A phenylalanine on one of the target's helices offers a binder an aromatic ring to lean on, in a site that also takes in strands, loops and other helices. The target is a DUF4376 domain-containing protein, and the binder is a helical minibinder of 76 residues. All structures and outcomes here are computed, not measured, so real binding may differ.

Target sequence: MIQKVIKYKHEGNTYDSFSQLKQAYPYISFPIGAGDDVLLALGIEKVKAYPPLERCKEIMQTKAGITFSQKRDSIRWLDINGNKYGFDCASEDITNFMAAYTPLLIAGTGTVFYKVWLSETEKGIVELTTDNMTAVYTAVRSGQMVAYTWYEAKKSEIQNAEDIKALLEITLED

Starting binder sequence: SLKTLLLKVEEAQNYIRLKLDDMGFNDEDVEKAASPKGKEIFEEIKKKSEIAGELIKILVALEALEKKIKEVEKAL

Predicted complex (target, then binder):
């Protein structure tokens, strides 16, 4: 969600801060503690409005990047020999996974003991075959590609929005 | 990234300014109270609302953090 910001309107112009307003009108004397009614009497309207379209796009692109990272790194759950195991997919976890998986690929056979999620709250060590590790690799890779495809689509939607109304209709939720 | 961190800091500052405005403390008084020479105005706001005083302290800390992040970004 994009936040509105406080702006000031005077004589058909809009200012992004009180300091900007004062800089544009240095000869106006502002009393200390000037409330909204005092400003209005001076012809100054305080409003809450969205930033300019390009700034709003920049904010949305950054938020899309955050959501992309969450989607890319989420735990992947697989059924392996009738058991449901979760695999961490953050950068450090990928490194650990490949360190365990690569020797199995070179040997063409074997097993490895690997730490997995047994439930949402419990981790444990299980024995995984080369084929099990290949299935995990495939699932992780596929999930990363889904996240990347989602992200590229969102970046395009944000870039192509022609106004703030269109931009605000873009959802960054699943 | 530093861009993401800077955005979060800027959004926190804006949230606090909007909250203080809703509480009846206008942007000019908040800016003065947050400035190095604003001790009297800050104490006046604090007497009216201890929560508003704490929000202004947070705003000052966030402004200092924003300045530091921008300094690090330029050094890269």
């Amino acid at each position: 969600m994009i936040q509105k910001v406080i702006k000031y309107k005077h004589e058909g112009n809009t200012y992004d801060s009180f300091s900007q307003l004062k800089q544009a009108y240095p000869y106006i004397s502002f009393p200390i503690g000037a409330g909204d009614d005092v400003l209005l009497a001076l012809g100054i309207e305080k409003v809450k409005a969205y930033p300019p379209l390009e700034r709003c796009k920049e904010i949305m692109q950054t938020k899309a990047g955050i959501t992309f990272s969450q989607k890319r790194d989420s735990i992947r759950w697989l059924d392996i020999n009738g058991n449901k195991y979760g695999f961490d997919c953050a950068s450090e976890d990928i490194t650990n996974f490949m360190a365990a998986y690569t020797p199995l690929l070179i040997a063409g056979t074997g097993t490895v003991f690997y730490k997995v999620w047994l439930s949402e709250t419990e981790k444990g060590i299980v024995e995984l075959t080369t084929d099990n590790m290949t299935a995990v690799y495939t699932a992780v890779r596929s999930g990363q590609m889904v996240a990347y495809t989602w992200y590229e689509a969102k970046k395009s939607e944000i870039q192509n929005a022609e106004d703030i109304k269109a931009l605000l209709e873009i959802t960054l939720e699943d | 990234s530093l861009k993401t961190l800077l955005l979060k800091v800027e959004e926190a500052q804006n949230y606090i300014r909007l909250k203080l405005d809703d509480m009846g403390f206008n942007d000019e008084d908040v800016e003065k109270a947050a400035s190095p020479k604003g001790k009297e105005i800050f104490e006046e706001i604090k007497k009216k609302s201890e929560i508003a005083g704490e929000l202004i302290k947070i705003l000052v800390a966030l402004e200092a953090l924003e300045k530091k992040i921008k300094e690090v970004e330029k050094a890269l």

The binder's first helix runs past target Q3, I6, K48 and K63, while its second approaches target Y8 and F18. Every substitution is in the binder, and each trial is compared with the baseline, the best design so far.

## Trial 1: position 18

What does L18Y do in the first helix? It brings a large predicted loss. Binder L18 rests against target I6 and K48, whereas the tyrosine variant has no reliable placement on the target. The longer, rigid ring may not fit the space that leucine fills.

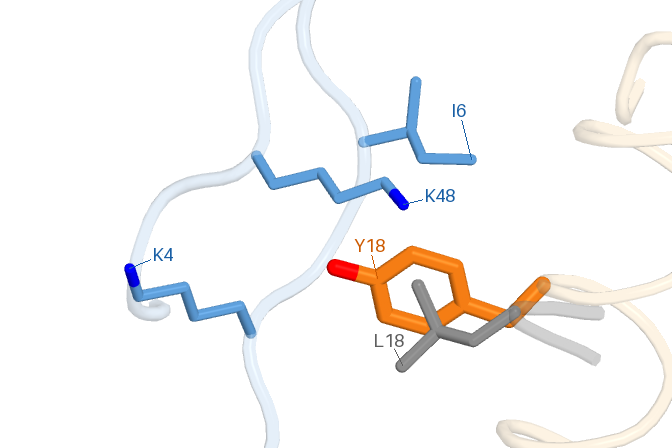
L18Y beside target K4, I6 and K48, with the old side chain gray, the new one orange and target residues blue. Each close-up shows one of several predicted models, with close polar atoms joined by dashes; the description keeps to bonds found in a majority of the models.

## Trial 2: position 31

How does E31S fare in the second helix? It is predicted to be neutral, and the baseline stands. The glutamate only grazes target F18 and S19, and serine makes no lasting contact, so there seems to be little to lose.

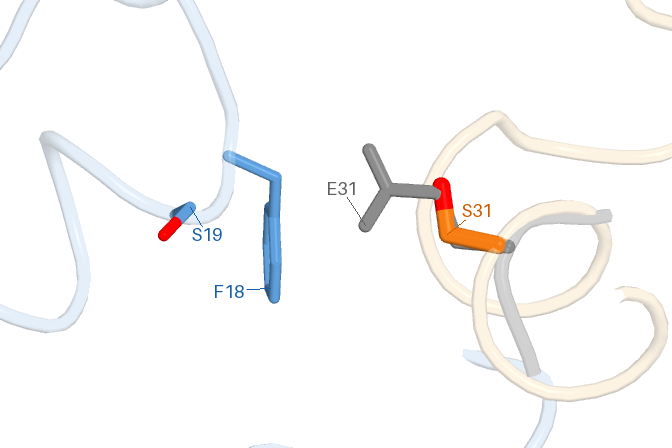
E31S beside target F18 and S19.

## Trial 3: positions 11, 14 and 29

What follows from E11T/N14H/D29A? The set is computed to be strongly unfavorable. In the baseline, binder E11 forms a salt bridge with target K63, binder N14 hydrogen-bonds to target Q3 and the K4 backbone, and binder D29 bonds to the target G33 backbone. The variant cannot be placed with confidence, and any of these substitutions could be responsible.

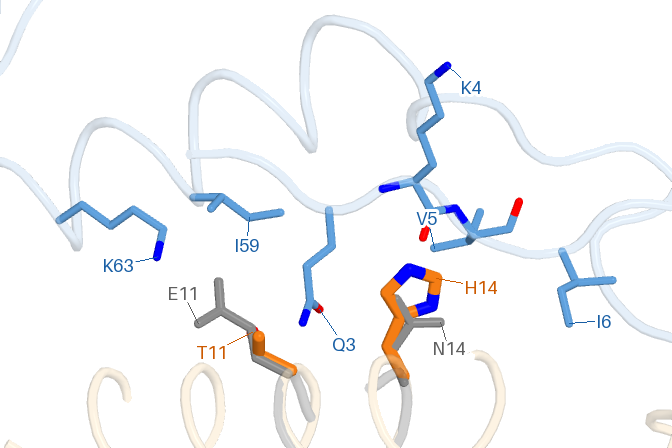
E11T and N14H laid onto the earlier design's pose, near target Q3, K4, V5, I6, I59 and K63.

## Trial 4: position 28

Does E28Q help or hurt? It is expected to help, and it enters the baseline. The glutamate lies against target F18, while glutamine reaches both F18 and F30. A neutral amide is probably easier to tuck beside aromatic rings than a charged carboxylate, which is costly to strip of water.

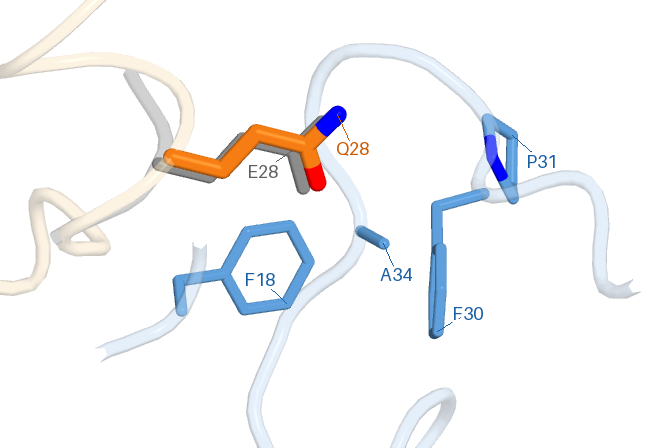
E28Q beside target F18, F30, P31 and A34.

## Trial 5: positions 18, 21 and 31

How does L18Q/D21E/E31K compare? The predicted loss is large. Binder L18 and D21 both sit against target I6, with D21 also pairing with target K46 and K48, and binder E31 now hydrogen-bonds to target S19. No dependable pose remains. Added polarity, extra length and reversed charge arrive together, so their effects cannot be separated.

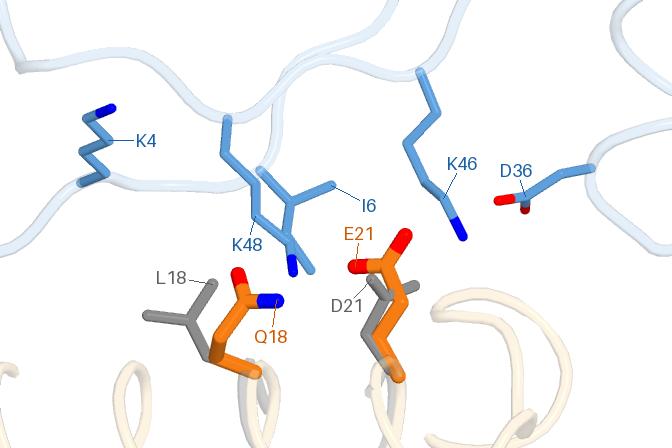
D21E and L18Q laid onto the earlier design's pose, near target K4, I6, D36, K46 and K48.

## Trial 6: positions 4 and 27

What comes of T4V/D27Q? The pair is predicted to be beneficial, and both carry forward. Valine keeps threonine's contact with target I66, replacing a hydroxyl with a methyl group that suits a nonpolar neighbor. Binder D27 only brushes target Y8 and F18 in this baseline, whereas the longer, uncharged glutamine settles against target I6 and Y8. Either substitution could supply the gain.

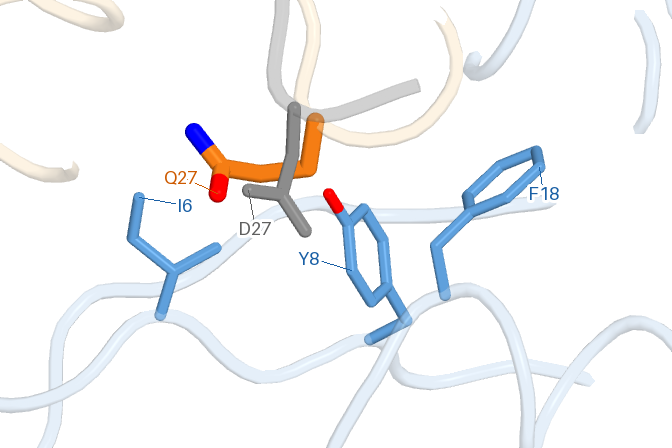
D27Q beside target I6, Y8 and F18.

## Trial 7: positions 11 and 31

What happens with E11P/E31R? This pair is expected to hurt badly. Binder E11 contacts target Q3 and K63, and binder E31 bonds to target S19, but the variant's position is uncertain. Proline removes a negative charge and tends to disrupt a helix, a plausible cause, although the arginine may contribute.

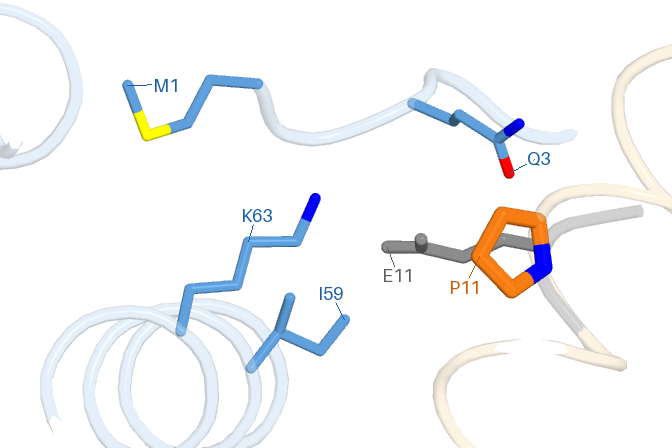
E11P laid onto the earlier design's pose, near target M1, Q3, I59 and K63.

## Trial 8: position 11

What is the effect of E11R alone? It is computed to be strongly unfavorable. Arginine retains glutamate's packing and backbone hydrogen bond with target Q3, but the salt bridge to target K63 gives way to positive charges in close quarters. This suggests that position 11 needs its negative charge, which the threonine and proline variants also lack.

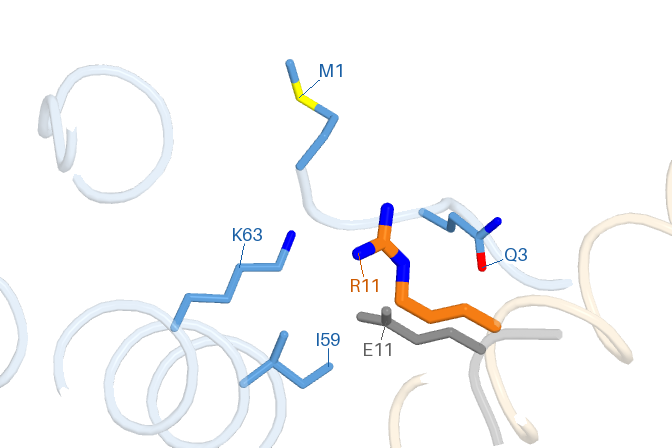
E11R beside target M1, Q3, I59 and K63.

## Trial 9: positions 14 and 31

Where does N14V/E31Q leave the design? It leaves it with a large predicted loss. The amide of binder N14 bonds to target Q3 and the K4 backbone, which valine's side chain cannot do, and the variant finds no convincing pose. Since position 31 earlier tolerates serine, N14V is the likelier cause, though binder E31 has since gained a bond to target S19.

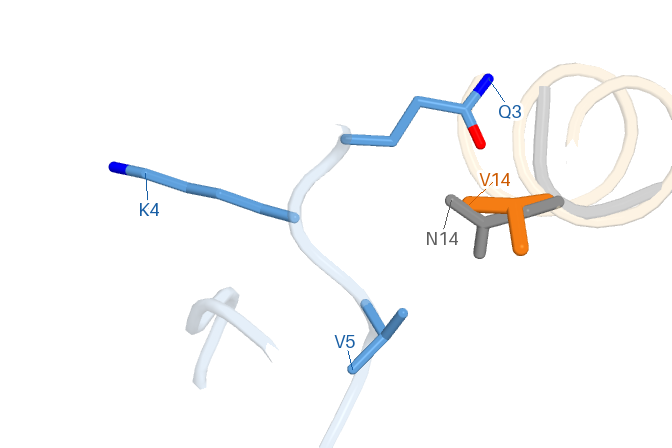
N14V laid onto the earlier design's pose, near target Q3, K4 and V5.

## Trial 10: positions 8, 15, 31 and 32

How does K8A/Y15E/E31N/K32I perform? It yields a predicted gain and becomes the baseline. Binder Y15 scarcely reaches target Q3, whereas glutamate hydrogen-bonds to it. Binder N31 gives up the bond to target S19 for a light touch, and the binder's new I32 grazes the target's own I32, where lysine had no lasting contact. Position 8 stays clear of the target. The new bond to Q3 may matter, but no substitution is isolated.

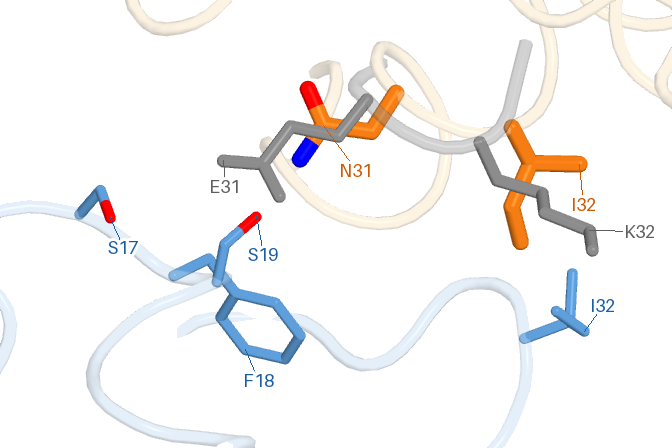
E31N and K32I beside target S17, F18, S19 and I32.

## Trial 11: positions 5, 28 and 75

What does L5A/Q28H/A75K change? The set is computed to be favorable and is kept. Like glutamine, histidine lies against target F18 and F30 and bonds to the F30 backbone, though it drops a bond to the target P31 backbone. Binder Q27 now also presses on target F18. A flat imidazole ring may suit these aromatic neighbors. Positions 5 and 75 make no steady target contact before or after, but indirect effects remain possible.

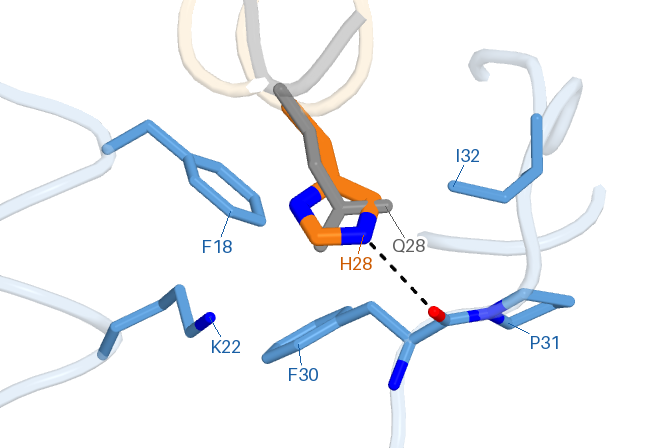
Q28H beside target F18, K22, F30, P31 and I32.

## Trial 12: positions 17, 28 and 31

Is R17M/H28N/N31S favorable or unfavorable? It is computed to be unfavorable. Asparagine at 28 stays on target F18 and gains a hydrogen bond to target K22, but loses histidine's contacts with target F30. Serine at 31 loses faint contacts with target F18 and S19, while methionine at 17, like arginine, only skims target I6. Losing F30 may explain the decline, though the other substitutions could share the blame.

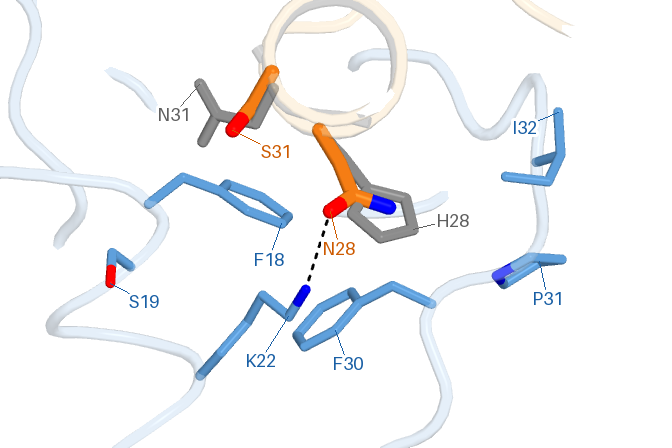
H28N and N31S beside target F18, S19, K22, F30, P31 and I32.

## Trial 13: positions 18 and 26

What results from L18N/N26D? The pair is predicted to be deleterious. In the loop after the first helix, aspartate preserves asparagine's bond to the target A34 backbone. Binder N18 trades leucine's packing on target I6 and K48 for a bond to the target K4 backbone, while binder N14 loses its hold on target Q3 and K4. The new amide may compete with N14, and it leaves I6 less covered.

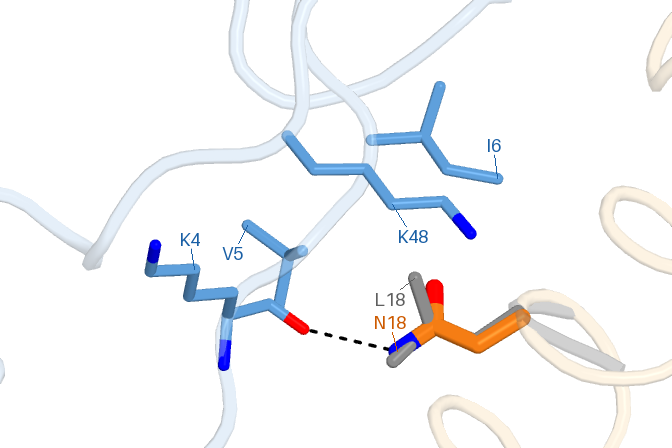
L18N beside target K4, V5, I6 and K48.

## Trial 14: position 17

How does R17M fare by itself? It is expected to hurt severely. Binder R17 makes only glancing contact with target I6, yet the methionine variant has no trustworthy pose. The contacts do not explain this, nor why the same substitution costs less alongside H28N/N31S.

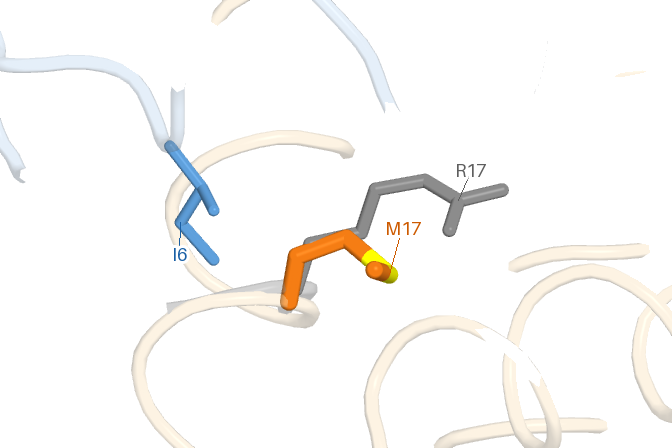
R17M laid onto the earlier design's pose, near target I6.

## Trial 15: position 18

What about L18K? A large loss is predicted. Leucine's fit against target I6 and K48 gives way to an uncertain placement, and lysine would bring a positive charge near K48. Together with the tyrosine, glutamine and asparagine variants, this suggests that the spot suits a nonpolar side chain of moderate size.

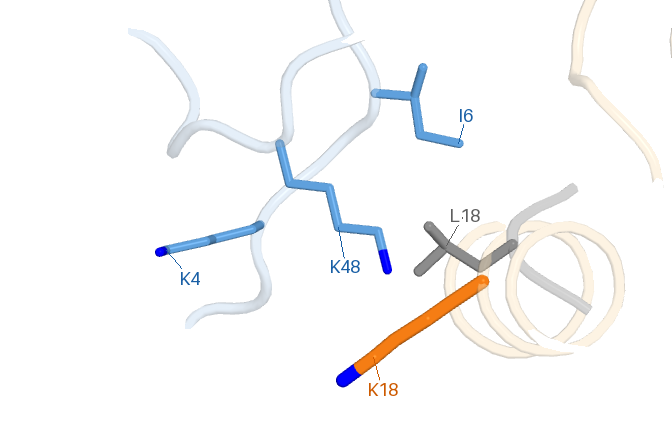
L18K beside target K4, I6 and K48.

## Trial 16: positions 3, 10, 15 and 21

What is the outcome of K3P/E10V/E15P/D21E? It is predicted to be highly deleterious. Binder K3 only brushes target T62, but binder E10 pairs with target R55, binder E15 bonds to target Q3, and binder D21 pairs with target K46 and K48. The variant has no reliable pose. The prolines may distort the first helix and valine cannot form a salt bridge, so the result says little about D21E itself.

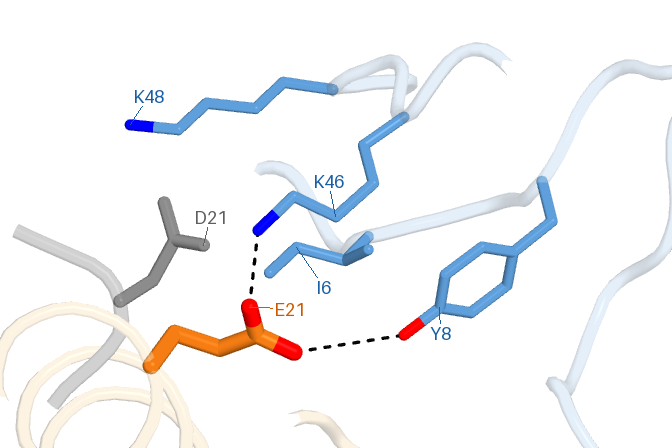
D21E beside target I6, Y8, K46 and K48.

## Trial 17: positions 14, 22 and 26

How does N14D/D22I/N26E turn out? The set is computed to be very unfavorable. Binder N14 engages target Q3, K4 and V5, binder D22 forms a salt bridge with target K48, and binder N26 bonds to the target A34 backbone. The variant's placement is again uncertain. Aspartate lacks asparagine's side-chain hydrogen-bond donor and isoleucine cannot pair with lysine, so several causes are plausible.

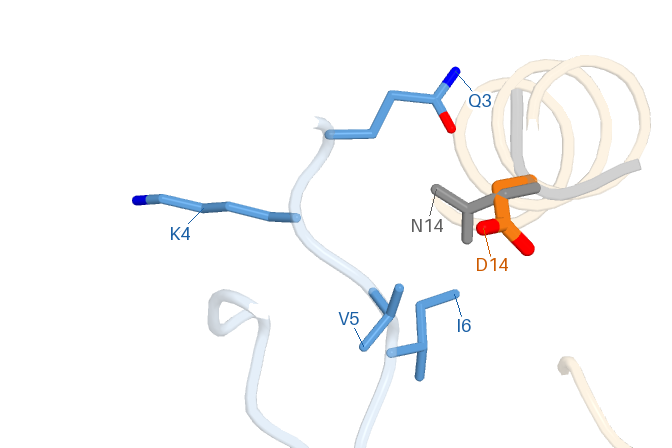
N14D laid onto the earlier design's pose, near target Q3, K4, V5 and I6.

## The resulting design

The best design comes from trial 11 and carries T4V/L5A/K8A/Y15E/D27Q/E28H/E31N/K32I/A75K. It shows a large predicted gain over the start, and its interface is modelled with confidence.

Final binder sequence: SLKVALLAVEEAQNEIRLKLDDMGFNQHDVNIAASPKGKEIFEEIKKKSEIAGELIKILVALEALEKKIKEVEKKL

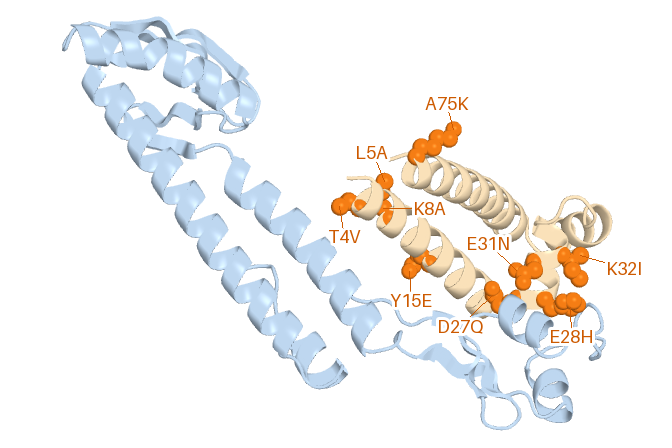
The final complex, with the target pale blue, the binder pale orange and side chains that differ from the start as orange spheres.

## What this target wants

Along the binder's first helix, the predictions favor nonpolar side chains facing nonpolar surfaces: V4 on target I66, L7 on target I59 and T62, and L18 on target I6. They also favor keeping acids opposite positive charges: E10 by target R55, E11 by target K63, and D21 and D22 by target K48, with D21 also reaching K46. Binder N14 and E15 supply hydrogen bonds around target Q3. Single substitutions support E11 and L18 directly, while the other choices rest on combined substitutions or modelled contacts.

In the second helix, the predictions favor uncharged side chains long enough to reach the aromatic patch: glutamine at 27 against target I6, Y8 and F18, and histidine or glutamine at 28 against target F18 and F30. Binder N26 and D29 bond to the backbone of the adjoining target loop, and position 31 appears more tolerant.

The predictions argue against a positive charge at binder position 11, bulky or polar replacements for L18, and methionine in place of R17. Less certainly, they also argue against replacing N14, shortening position 28 to asparagine, or putting proline in the first helix.